Student: What surface does the binder cover on this arginase family protein? The target sequence is MASNSNKTLRLLFPQWQGGNNAPYFFGAQLLSWLAPETNGPVEEVHVAKPDGQPLQVENGIVARSALLEQLAHAQHLIQKHQPDRMVILGGDCLVDLAPFAYLN
The starting minibinder is DIVIFSFDGFRPYRFSAEAENKESAIKVGEILAEDGWALIDPDGKSRRIDPDRLKKAVEEFADKQFGQ

Co-folded model of the target and the binder:
């Protein structure tokens, strides 16, 4: 059951594979390092660090397995906290999928 | 070296940055130090980052991540 408090989940989501753009990983980490402290929950979606190797194409989708695993992890973290608002630090534009689905 | 701050009304708020080297990381830090901080916490508790702490943190981050 969702809380009636104005809980804000800060979600570090350094996903870079959706845009095949490694700098998004490090930019998200930098934002997390610099962000002001918060009293609300802070979670990190586990994303593999870029290593310079080409991403695999799976059924026409670059890094399909990694993206699905990261989406599932994000959904779990969001459900765990049942926030009213989310602030996402990261990543490529696909990081919005789980938060958008949850808040609707 | 583009820092993307997105404010999507009431849900969700996404902030994105690209950091590839020390120079771009410093540029991100400079943008964040200006009054251009969008609400990191929608509850209105946003704070300016202490410029000296920011500079030290960005340099430490860059050294750790890029080895320079």

Tutor: It covers an exposed strand edge and the largely hydrophobic helices beside it. The binder's second strand pairs with the target's Met86 to Gly90, while its helices lie against the target's Phe26 to Leu34. All structures and outcomes here come from computed predictions, with no affinity measured.

Student: What happens with leucine in place of Trp37, in a binder loop?

Tutor: The modelled interface deteriorates. Tryptophan rests on the target's Ala35 and Pro36, and with leucine the binder cannot be placed reliably. The broad ring may provide support that a smaller side chain cannot.

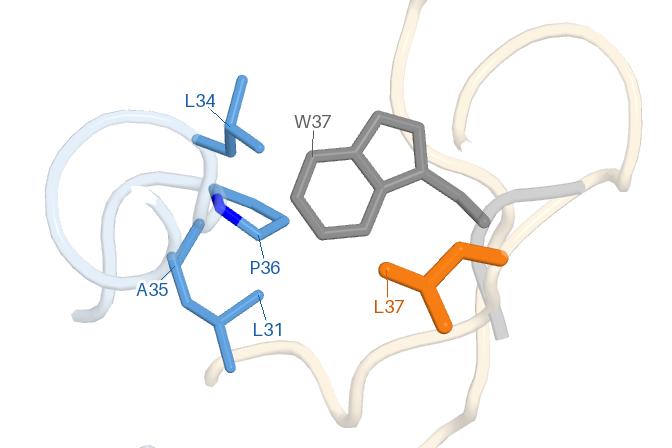
Leucine replaces binder Trp37 near target Ala35 and Pro36, with the old side chain gray, the new orange and target residues blue. The close-ups each come from a single predicted structure, whose polar contacts are dashed; the text counts only contacts that most of the models share.

Student: And methionine in place of Ala19, just beyond the binder's second strand?

Tutor: That is inferior by the score. Alanine touches the target's Phe26 and shares a backbone hydrogen bond with its Pro23. Methionine leaves the binding arrangement uncertain, perhaps because so close an approach allows little side chain.

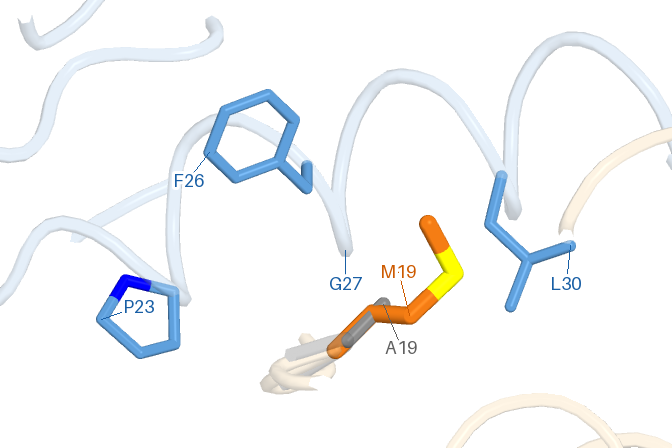
Methionine replaces binder Ala19 near target Pro23 and Phe26.

Student: What about phenylalanine in place of Leu32, in the binder's first helix?

Tutor: The modelled interface deteriorates. Leucine meets the target's Leu31 and Leu34, whereas the variant has no dependable placement. A rigid ring may fit poorly there.

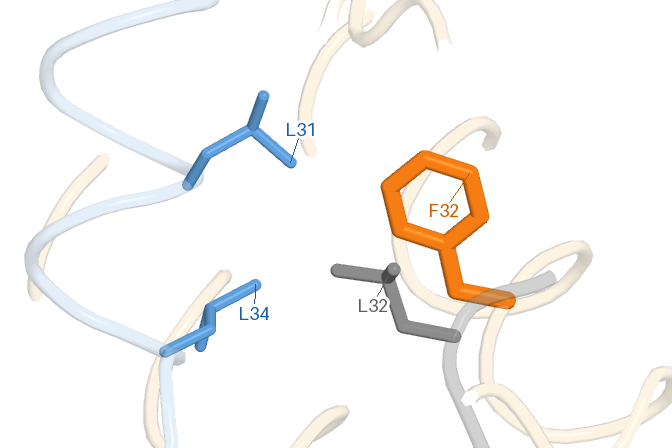
Phenylalanine replaces binder Leu32 near target Leu31 and Leu34, with the variant overlaid on the earlier pose.

Student: How does isoleucine in place of Pro12, in the binder's second strand, fare?

Tutor: The modelled interface improves greatly, and this becomes the parent sequence, the one later substitutions build on. Proline touches the target's Met86, Ile88, Pro99 and Leu103. Isoleucine keeps the latter pair and adds Phe100, which binder Phe7 now also reaches, while binder Arg11 gains a backbone hydrogen bond with target Met86. A branched, strand-favoring residue probably regularizes the pairing while filling this hydrophobic patch.

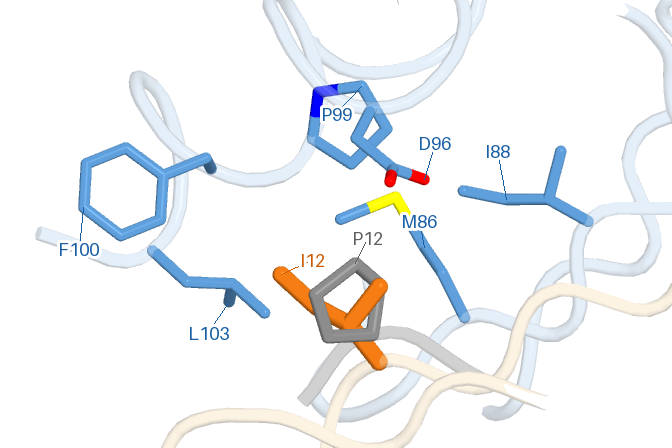
Isoleucine replaces binder Pro12 near target Pro99, Phe100 and Leu103.

Student: What does alanine in place of the binder's Leu32 do?

Tutor: It is inferior to the parent sequence by the score. Leucine now only grazes the target's Leu31 and Leu34, and alanine makes no consistent contact. Since both larger and smaller side chains do worse, leucine may be the right size to support the binder's own fold.

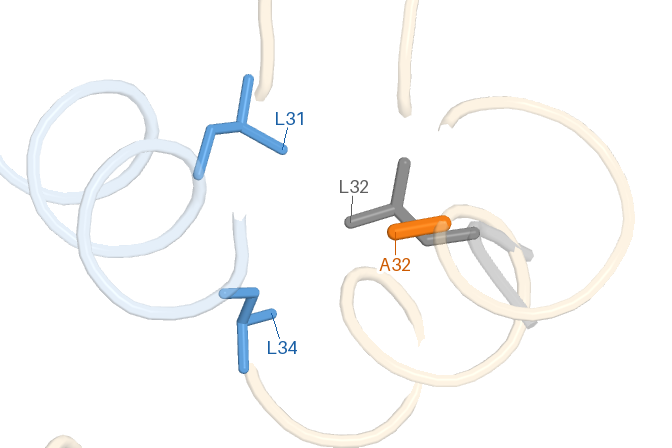
Alanine replaces binder Leu32 near target Leu31 and Leu34.

Student: And leucine in place of Gly29, in the same helix?

Tutor: The modelled interface deteriorates. Glycine has no lasting target contact, while leucine reaches the target's Leu34. Elsewhere, binder Ala17 gains a backbone hydrogen bond to target Gly90, and binder Asp43 loses its bond to target Thr8. The added bulk may shift the binder, but the contacts do not settle the cause.

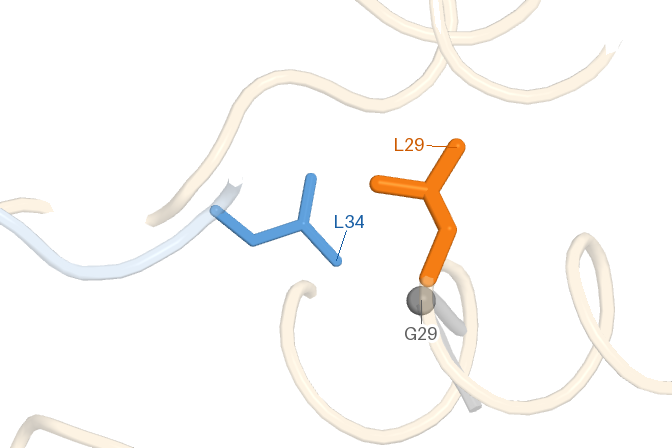
Leucine replaces binder Gly29 near target Leu34.

Student: What of threonine in place of Phe61, in the binder's second helix?

Tutor: By the score it is far inferior. The phenyl ring lies against the target's Gln29, Leu30 and Trp33, and with threonine no reliable complex emerges. A short, polar side chain probably cannot cover that surface.

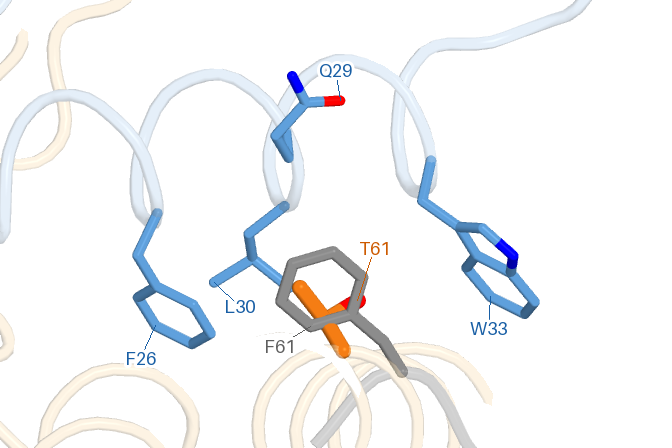
Threonine replaces binder Phe61 near target Gln29, Leu30 and Trp33.

Student: What follows from aspartate in place of Pro42, in a binder loop?

Tutor: The modelled interface improves, giving a new parent sequence. Proline sits against the target's Arg85 and Val87; aspartate instead hydrogen-bonds to the backbone of its Thr8 and touches its Gly40. Binder Asp41 also bonds to Thr8, and binder Leu39 reaches target Ala35 and Pro36. The rearranged loop apparently outweighs the losses, which include binder Asp43's salt bridge with target Arg85.

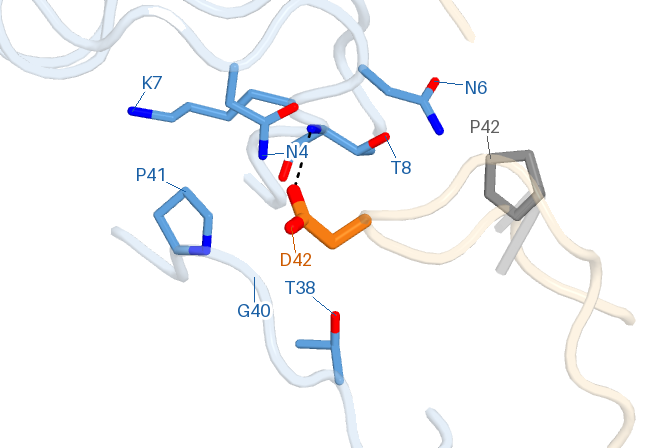
Aspartate replaces binder Pro42 near target Thr8 and Gly40, with the old binder overlaid on the new pose.

Student: Suppose one step puts tryptophan in place of the binder's loop residue Arg11 and methionine in place of its Phe61?

Tutor: The modelled interface deteriorates sharply. In the parent sequence, Arg11 bonds to target Met86 through the backbone and touches target Leu103, while Phe61 covers target Gln29, Leu30 and Trp33. The variant's position is uncertain. Losing the ring is a plausible cause, but this step cannot separate the substitutions.

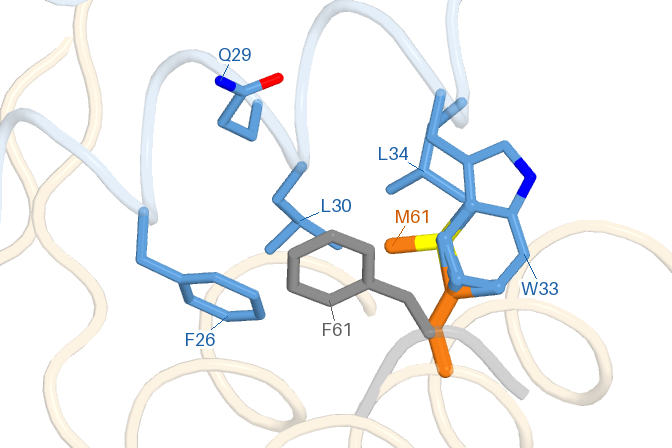
Methionine replaces binder Phe61 near target Gln29, Leu30 and Trp33.

Student: And leucine in place of Ala17, in the binder's second strand?

Tutor: That is markedly inferior by the score. Alanine fits against the target's Gly27 and Leu31. Leucine adds target Leu30, but binder Val28 loses its contact with that residue, suggesting that the larger side chain displaces a neighbor.

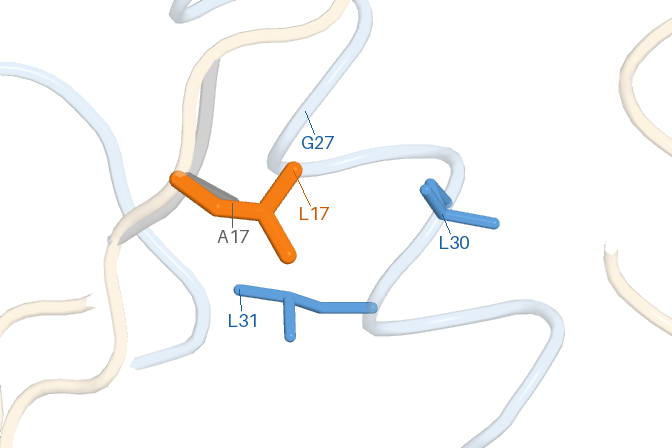
Leucine replaces binder Ala17 near target Gly27, Leu30 and Leu31.

Student: How about threonine in place of Arg14, on that strand?

Tutor: The result is superior by the score and becomes the parent sequence. Arginine touches the target's Ile88 and Val95 and forms a salt bridge with its Asp96. Threonine gives up Val95 but keeps Ile88 and hydrogen-bonds to Asp96, while binder Asp42 gains backbone bonds to target Thr8 and Arg85. Threonine's strand preference and short polar reach may compensate for the lost charge.

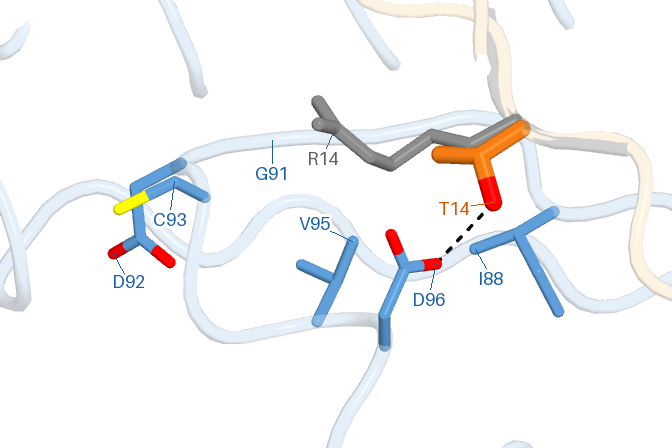
Threonine replaces binder Arg14 near target Ile88 and Asp96.

Student: What about tryptophan in place of Gly9, in the binder's first strand, together with threonine in place of Glu18, in its second?

Tutor: The modelled interface improves, and both are carried forward. Glycine has no regular target contact, whereas tryptophan meets the target's Phe100. Threonine retains glutamate's contacts with target Pro23 and Tyr24 but loses the hydrogen bond to target Asn21. Binder Val3 also reaches Tyr24. Added aromatic contact or a steadier strand could help, but neither substitution can be credited alone.

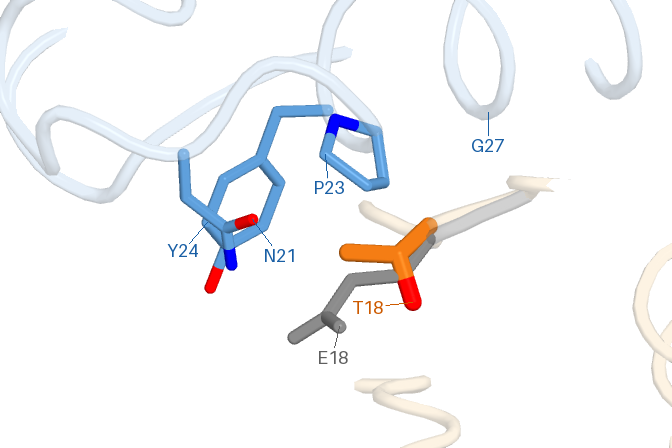
Threonine replaces binder Glu18 near target Asn21, Pro23 and Tyr24.

Student: And tyrosine in place of Phe15 with leucine in place of Ala17, both in the binder's second strand?

Tutor: The pair is inferior by the score. Tyrosine keeps phenylalanine's backbone bonds and its contact with target Val87, but trades target Leu89 for Leu31. Leucine reaches target Gly27 and Leu30 while losing alanine's backbone bond to target Gly90, and binder Val28 again leaves Leu30. Crowding is plausible, though each substitution's share is unclear.

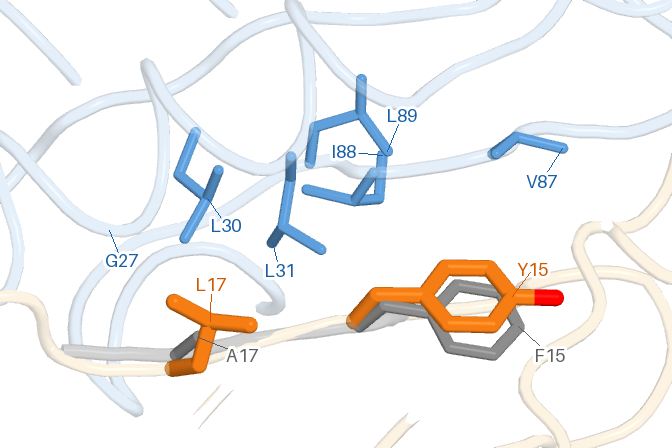
Tyrosine and leucine replace binder Phe15 and Ala17 near target Leu30, Leu31, Val87 and Leu89.

Student: What does leucine in place of Ala17 do alone in this parent sequence?

Tutor: The modelled interface deteriorates. The bond to target Gly90 and binder Val28's contact with target Leu30 both disappear, and binder Phe15 moves from target Leu89 to Leu31. That shift therefore needs no tyrosine; leucine alone seems to disturb the strand's seating.

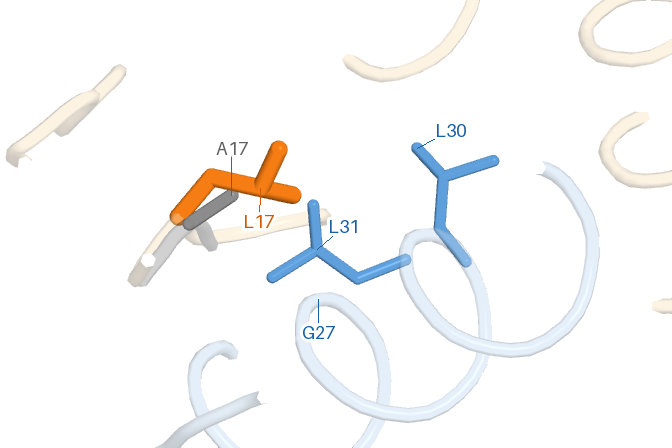
Leucine replaces binder Ala17 beside target Gly27, Leu30 and Leu31.

Student: How does leucine in place of the binder's Phe61 compare?

Tutor: It is far inferior by the score. Leucine still touches the target's Leu30 and Trp33 but misses Gln29, and binder Asp41 and Asp42 lose hydrogen bonds to target Thr38 and Thr8, respectively. Every variant lacking this ring does much worse, suggesting that its flat shape matters beyond hydrophobicity.

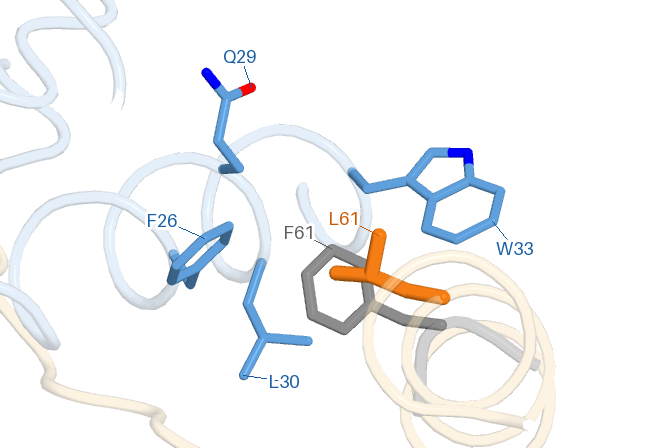
Leucine replaces binder Phe61 near target Gln29, Leu30 and Trp33.

Student: And arginine in place of Leu39, in the binder's third strand?

Tutor: The modelled interface deteriorates. Leucine contacts the target's Ala35, whereas arginine only brushes its Val87. Binder Trp37 gains contact with Ala35 and Pro36, but binder Asp41 loses its backbone bond to target Thr8. A long, charged side chain probably suits this nonpolar spot poorly.

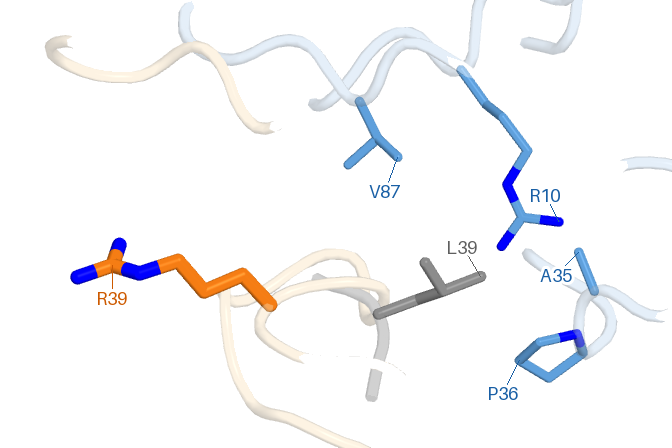
Arginine replaces binder Leu39 near target Ala35 and Val87.

Student: Which design is best overall?

Tutor: The one carrying Trp9, Ile12, Thr14, Thr18 and Asp42. It is far superior to the start by the score, and its interface is predicted with confidence: DIVIFSFDWFRIYTFSATAENKESAIKVGEILAEDGWALIDDDGKSRRIDPDRLKKAVEEFADKQFGQ

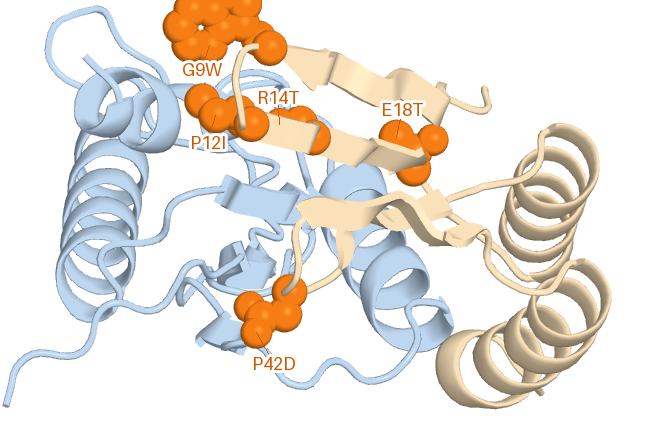
The final complex shows the target in pale blue, the binder in pale orange and the changed side chains as orange spheres.

Student: So what does this target want from a binder?

Tutor: The predictions favor a strand paired with the target's Met86 to Gly90. Along it, they favor a branched hydrophobic residue at binder position 12 against target Pro99, Phe100 and Leu103, threonine at 14 for target Asp96, and small alanines at 17 and 19. Binder Phe61 supplies an aromatic face for target Leu30 and Trp33, and binder Asp42 a polar link to target Thr8. Trp9 and Thr18 in the binder are supported only as a pair.

They also favor keeping the binder's Leu32, Trp37 and Leu39, and avoiding bulk at 17, 19 or 29, a positive charge at 39, or loss of the ring at 61.